# Mutating a nanobody against a Streptomyces winged helix-turn-helix regulator

The target is a winged helix-turn-helix transcriptional regulator from an unclassified Streptomyces.

Target sequence: MMRSRARDLNVCGVTAAIVVIDGKWKTALLWLLESGPHRPAELRRKLPGLSEKVLTQALREMETDGLVHREVHDVLPLKTVYSLTDFGRDLAEALAPLSDWGHRRLEKLAETETRAGAETEIETEAARSAS

Starting nanobody, numbered sequentially: EVQLVESGGGLVQPGGSLRLSCAASGRTFFISGYGWFRQAPGKGRELVASIRIVGDKTYYPDSVEGRFTISRDNAKRMVYLQMNSLRAEDTAVYYCAAGFLFGGTPIYDYWGQGTQVTVSS

Predicted complex (target, then binder):
Amino acid sequence: MMRSRARDLNVCGVTAAIVVIDGKWKTALLWLLESGPHRPAELRRKLPGLSEKVLTQALREMETDGLVHREVHDVLPLKTVYSLTDFGRDLAEALAPLSDWGHRRLEKLAETETRAGAETEIETEAARSAS
Amino acid sequence: EVQLVESGGGLVQPGGSLRLSCAASGRTFFISGYGWFRQAPGKGRELVASIRIVGDKTYYPDSVEGRFTISRDNAKRMVYLQMNSLRAEDTAVYYCAAGFLFGGTPIYDYWGQGTQVTVSS
């Protein structure tokens, strides 16, 4: 099924917002582009496991939804750069209260689980990857 | 966009203490954690402390555990690194970093310009 559902006008506003960030990668791409324009190779380097095909499709969908702008610099060497549109930045702003709610949910989950040193392994792996 | 500004670096004698500060400003709502990194001359950048905003969970590598403490003041949007029992090997430029979690992995996308710490007699 094509992702044409993102352009359906017969939905409530919450549904219209959620469909444009649905999927594994679009929230992470939104956050990375908040820091500034990126080339596709930079995005892939920062998101391990993201294939070129999946990235291209995700960015195309975000462009179709008006969230990102693609600029091609045809001065040698050729470079494609993605950035957030004003509309994309508006969406990022609109997610702030939802992020706050999400953090409160994570605090509740942490209160009900056993806390152990196993989480240190996750931070250690991330520290090696950050270099 | 998030901006990070470090302060508190300087010259200190071995065994001394120093407290670094990092002021965070801008659109920080999606930040899930902060880290302190250091880079000695001729070496790569290494993490020396991190803190998640959920639960203020901290991590330290063996080289600094027990000597360095990361903390936050959310109201002031400040992150701190308390460095005690300093050694010559701690001499480096120290960077504050901020980022988000993806699949349980912190991705540090915002960096300060760094503050120099020199430990010398």

All structures and outcomes described here are computed predictions, not laboratory measurements.

Mutant 1. R27S changes a CDR1 arginine that forms salt bridges with target Glu34 and Glu93 and a hydrogen bond to the backbone of target Arg89. The model rates this mutant less likely to bind, so the starting design remains the parent. Ser27 cannot be placed with confidence, but a short, neutral side chain presumably cannot replace those salt bridges.

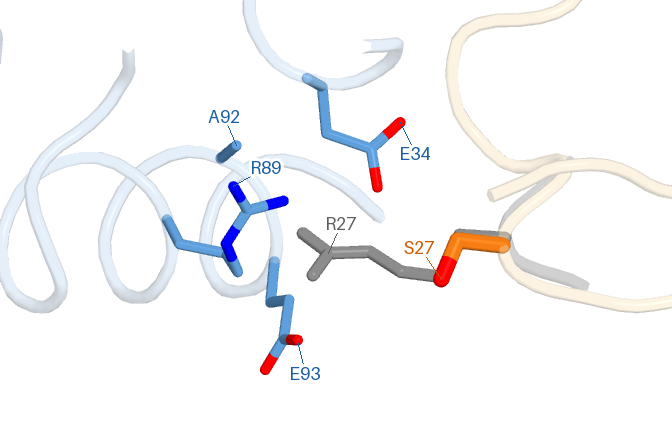
R27S near target Glu34, Arg89 and Glu93, with the old side chain gray, the new one orange and target residues blue. In every panel, a dashed line is a polar contact in that particular model; the description keeps to bonds found in a majority of the models.

Mutant 2. S32D replaces a CDR1 serine that only grazes target His103. Binding becomes far more likely in the model, and this mutant is the new parent. Asp32 hydrogen bonds to His103, probably because its carboxylate reaches farther and is a good acceptor. The gain comes even though binder Arg52 loses its salt bridge to target Glu123.

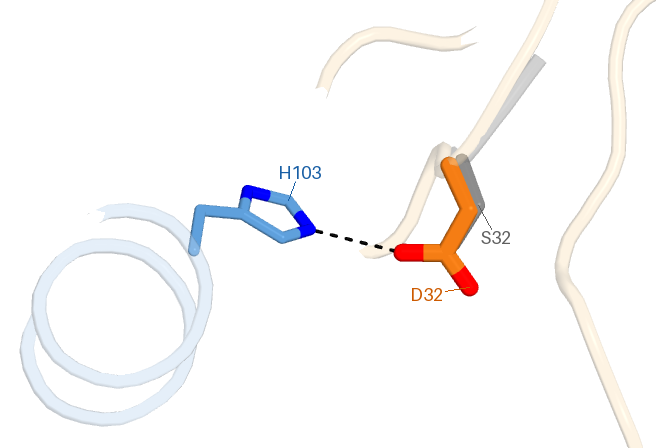
S32D beside target His103.

Mutant 3. D32W+D109P removes the aspartate bonded to target His103 and a CDR3 aspartate that contacts target Leu32, hydrogen bonds to Ser35 and pairs with Lys46. The pair is predicted to be much less likely to bind and is dropped. The nanobody shifts, with Trp32 just brushing target Glu123 and Pro109 resting on target Leu32 and Ser35. Both positions lose their polar bonds, so either mutation could be responsible.

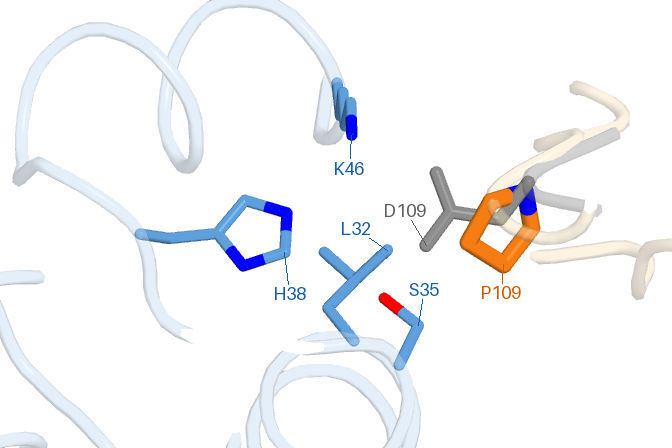
D109P among target Leu32, Ser35, His38 and Lys46.

Mutant 4. Y110L changes a CDR3 tyrosine that lies against target Ser35 and hydrogen bonds to its backbone. By the model, the mutant is more likely to bind, and it becomes the parent. Leu110 keeps only the packing, but the nanobody moves: its Arg27 trades target Glu34 for Asp90, its Ile53 meets target His103, and its Asp109 bonds to target His38. The smaller side chain may help by permitting this new seating.

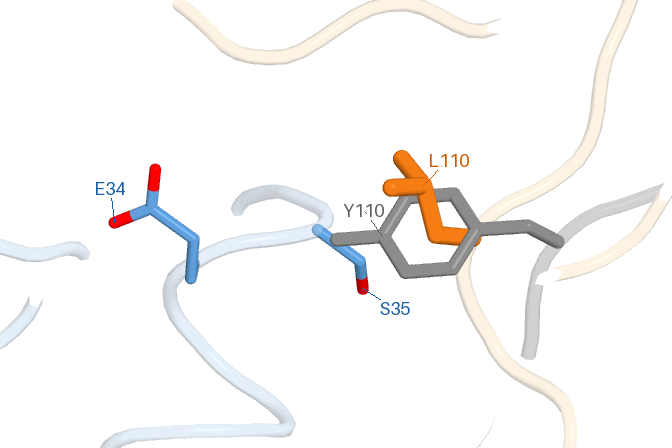
Y110L near target Glu34 and Ser35.

Mutant 5. R52L replaces a CDR2 arginine now paired with target Glu125. The predicted likelihood of binding is essentially unchanged, and the parent stays. Leu52 makes no lasting contact, which suggests that this salt bridge to the target's C-terminal tail contributes little.

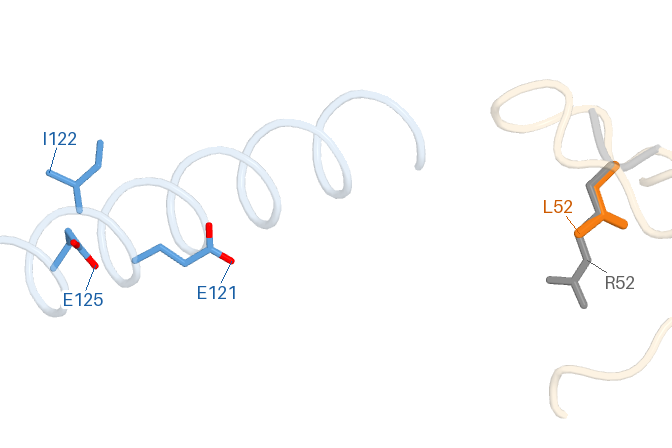
R52L near target Glu121, Ile122 and Glu125.

Mutant 6. R27Y+I51T changes the arginine that lies against target Arg89 and pairs with Asp90 and Glu93, plus a CDR2 isoleucine with no steady hold on the target. The model finds binding far less likely, and neither mutation is kept. Neither new residue makes a stable contact, and binder Phe30 and Asp109 lose target Ala92 and His38, respectively. The missing salt bridges are a plausible cause, though this pair alone cannot apportion the blame.

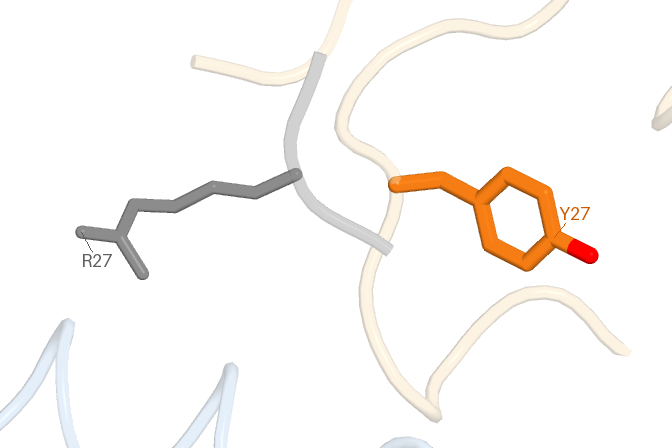
R27Y with the old binder overlaid on the new pose and no target residue near enough to draw.

Mutant 7. F29Y adds a hydroxyl to a CDR1 ring that sits against target Trp31, Glu34 and Ala92. This mutant is less likely to bind, by the model, and is set aside. Tyr29 lies on target Ala92, Glu93 and Ala96 and hydrogen bonds to Glu93. The new bond seems to draw the loop out of place: the ring leaves target Trp31, binder Phe30 loses its backbone bond to that residue, and binder Arg27 loses target Asp90.

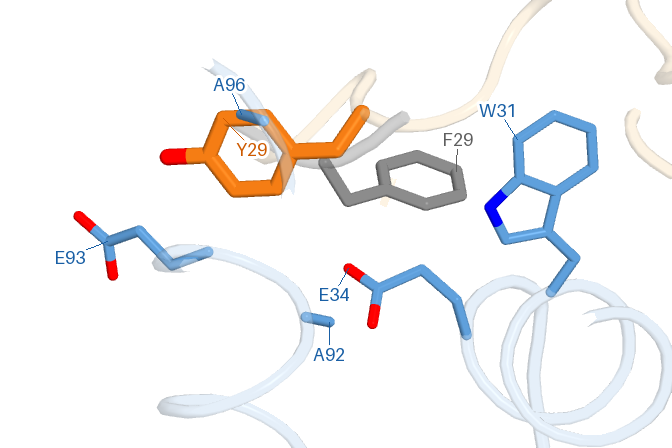
F29Y among target Trp31, Glu34, Ala92, Glu93 and Ala96.

Mutant 8. P106H replaces a CDR3 proline that touches target Glu125. The modelled chance of binding falls, so the parent is retained. His106 finds no steady partner. The contacts do not show whether the cost comes from losing proline or from accommodating a larger, polar ring.

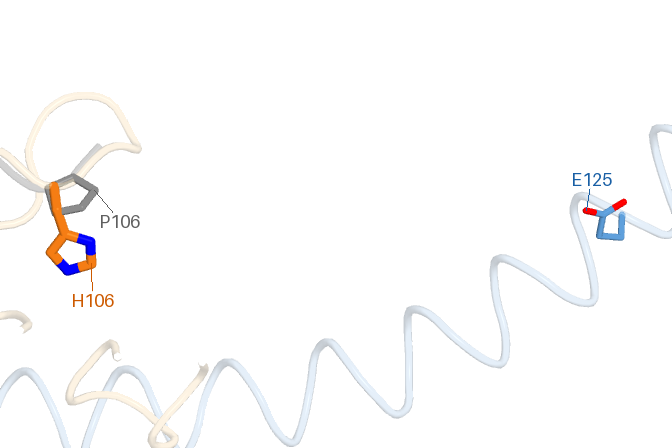
P106H near target Glu125.

Mutant 9. G99A adds a methyl group to a CDR3 glycine at the edge of target Trp31. The model considers it about as likely to bind as the parent, which stays. Ala99 makes the same faint contact, so a methyl apparently fits without adding anything useful.

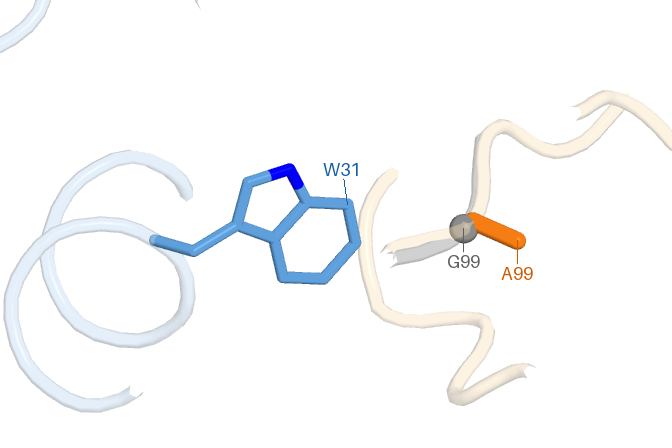
G99A beside target Trp31.

Mutant 10. Y108L changes a CDR3 tyrosine that skims target Glu125 and Ser129. Binding is predicted to be less likely, and the mutation is discarded. Leu108 has no consistent target contact. Such faint lost contacts hardly explain the result; the ring may instead support the loop's shape.

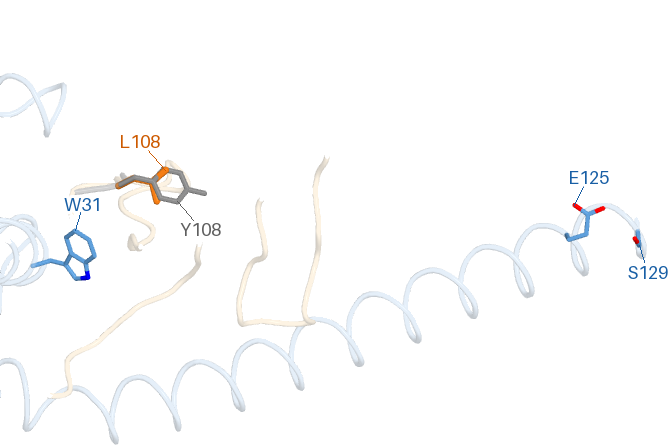
Y108L with target Trp31, Glu125 and Ser129.

Mutant 11. D32S restores the original serine in place of the aspartate bonded to target His103. The model makes this mutant far less likely to bind, and Asp32 stays. Ser32 has no stable contact, the nanobody shifts, and binder Arg27 returns from target Asp90 to Glu34. Together with mutant 2, this suggests that the His103 bond helps position all of CDR1.

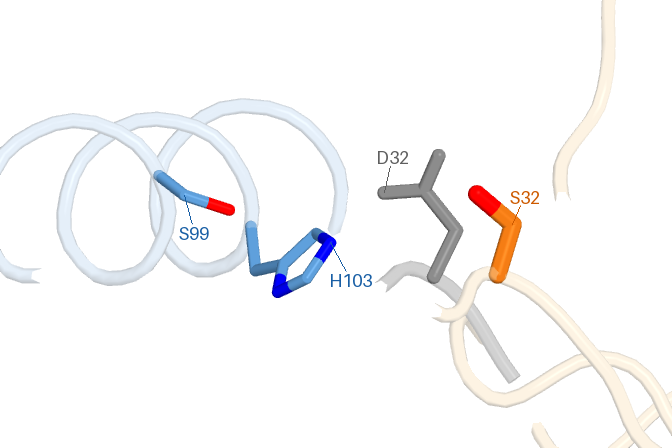
D32S near target Ser99 and His103.

Mutant 12. R27Y, alone this time, removes the salt bridges to target Asp90 and Glu93. It is less likely to bind in the model and is not kept. Tyr27 merely rests on Glu93, and binder Phe30 loses target Ala92. As with serine, the lack of positive charge is the likely problem. The drop is smaller than in mutant 6, implying that I51T added a cost there.

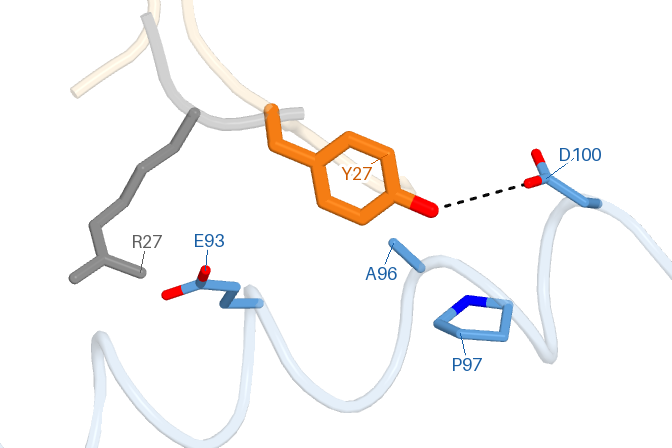
R27Y with the old binder overlaid on the new pose, near target Glu93, Ala96, Pro97 and Asp100.

Mutant 13. F29Y+P106E changes the ring on target Trp31, Glu34 and Ala92 and the proline on target Glu125. The prediction is a lower likelihood of binding, leaving the parent in place. Tyr29 again leaves Trp31 and bonds to target Glu93, the pose shifts, and Glu106 has no steady contact. F29Y alone gives a similar drop, so the effect of P106E is unclear.

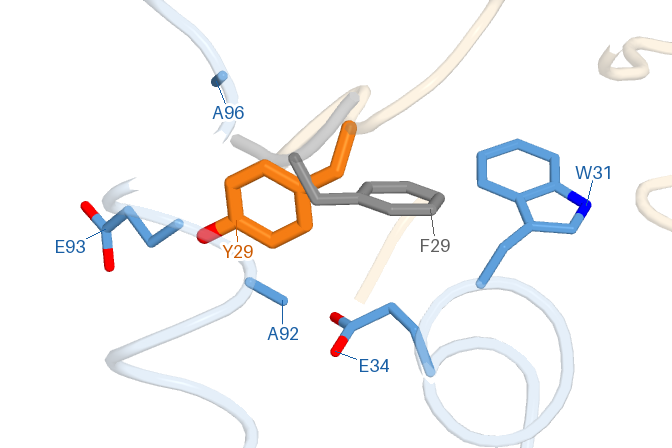
F29Y with target Trp31, Glu34, Ala92, Glu93 and Ala96.

Mutant 14. I53M+P106A replaces a CDR2 isoleucine lying on target His103 and the proline on target Glu125. The model judges the pair more likely to bind, and both mutations pass into the new parent. Met53 still lies on His103, perhaps fitting better through its flexibility, while Ala106 makes no lasting contact. Neither can be credited alone, but the Glu125 contact appears dispensable.

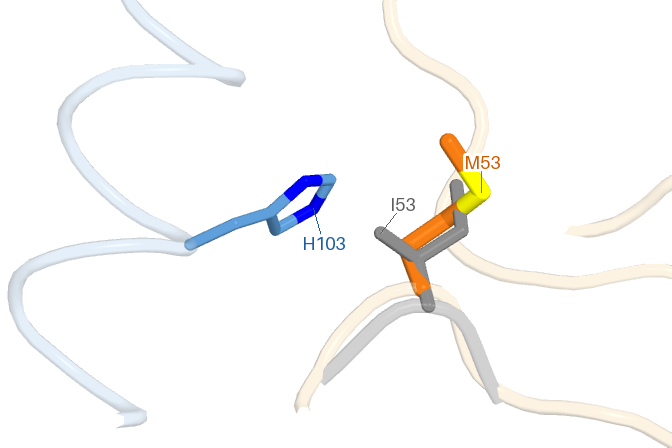
I53M against target His103.

Mutant 15. G99D puts a carboxylate on the glycine that grazes target Trp31. The computed likelihood of binding drops sharply, and glycine stays. Asp99 hardly touches Trp31, while binder Phe30 loses target Thr27 and Leu30, and binder Phe100 loses target Leu32. Since alanine is tolerated, the extra bulk or charge probably disrupts the neighboring hydrophobic packing.

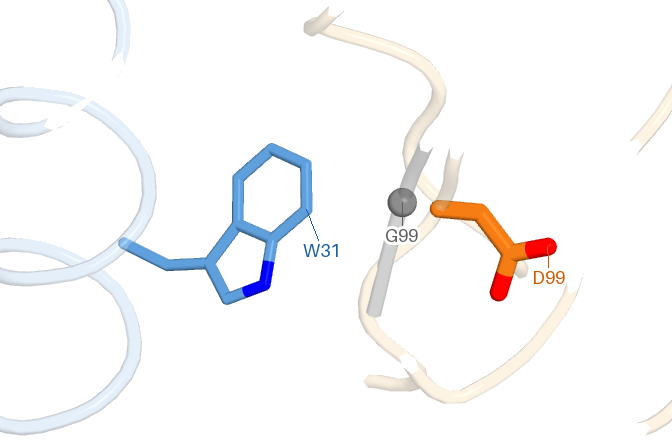
G99D beside target Trp31.

Mutant 16. R27N+F30Q removes the arginine paired with target Asp90 and Glu93 and a CDR1 phenylalanine nestled among target Thr27, Leu30, Trp31, Ala92 and Leu95. This mutant is far less likely to bind, the model predicts, and is dropped. Asn27 only brushes target Glu34, and Gln30 keeps just Trp31. The pose shifts, and binder Phe29 moves onto target Leu30 and Leu95, apparently filling the vacated hydrophobic site. Lost charge and lost packing may both contribute.

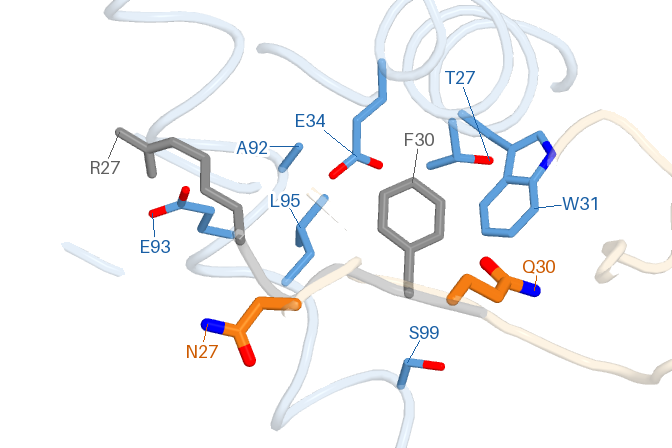
R27N+F30Q among target Thr27, Trp31, Glu34, Ala92, Glu93 and Leu95.

Mutant 17. V54I lengthens a CDR2 valine that lies against target His103 and Leu106. Predicted binding is less likely, so valine is retained. Ile54 keeps both contacts and adds target Glu107. The contacts give no clear explanation, though the extra carbon may crowd that glutamate.

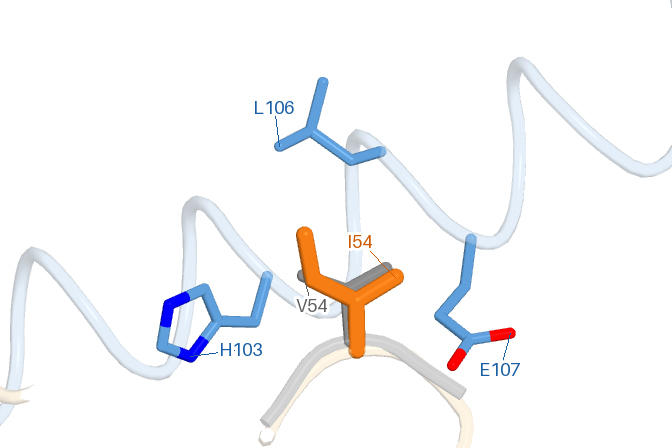
V54I near target His103, Leu106 and Glu107.

Mutant 18. F29M+F100W changes two rings flanking target Trp31: Phe29 also touches target Glu34 and Ala92, and CDR3 Phe100 also touches target Ala28 and Leu32. The model rates binding much less likely, and the parent stands. Met29 loses Ala92, while Trp100 trades Leu32 for target Thr27. Shape may matter here beyond hydrophobicity, although the two effects cannot be separated.

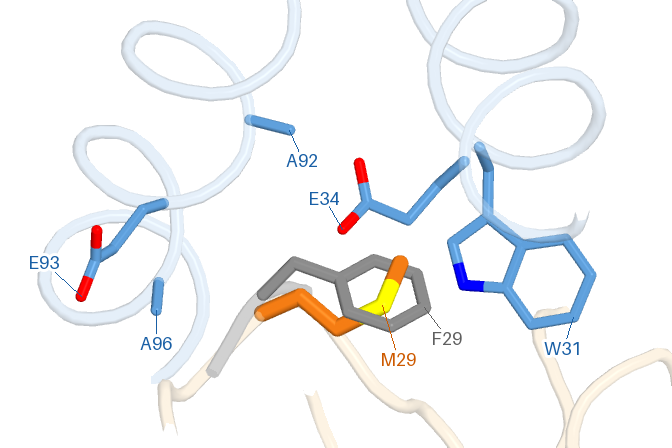
F29M among target Trp31, Glu34, Ala92, Glu93 and Ala96.

The best design is mutant 14, which carries S32D+I53M+P106A+Y110L. By the model it is far more likely to bind than the starting nanobody, and its interface is predicted with confidence.

Final sequence: EVQLVESGGGLVQPGGSLRLSCAASGRTFFIDGYGWFRQAPGKGRELVASIRMVGDKTYYPDSVEGRFTISRDNAKRMVYLQMNSLRAEDTAVYYCAAGFLFGGTAIYDLWGQGTQVTVSS

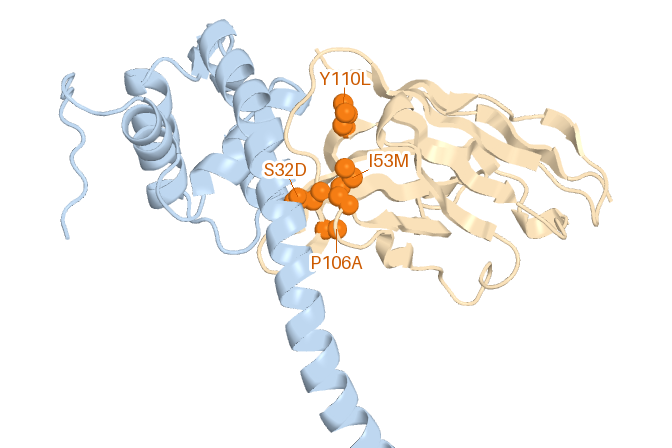
The final complex, with the target pale blue, the binder pale orange and side chains that differ from the start shown as orange spheres.

The predictions favor a hydrophobic center built around target Trp31. Binder Phe29, Phe30 and Phe100 surround it, with Leu110 also touching it, while binder Phe102 covers target Lys24, Trp25, Ala28 and Leu47, a contact no mutant tests. Around this center they favor well-placed charges: Arg27 facing target Asp90 and Glu93, Asp32 bonding to target His103, and Asp109 engaging target Ser35, His38 and Lys46. Asp32 has the clearest support, whereas Asp109 is changed only in a pair. In CDR2, the favored design places nonpolar Met53 and compact Val54 against target His103.

The predictions argue against neutral replacements for binder Arg27, a hydroxyl on Phe29, anything but a small neutral residue at binder position 99, isoleucine at 54, histidine at 106 and leucine at 108. Contacts with the target's acidic tail appear to offer little, and a new hydrogen bond seems worthwhile only when it leaves the packing around target Trp31 intact.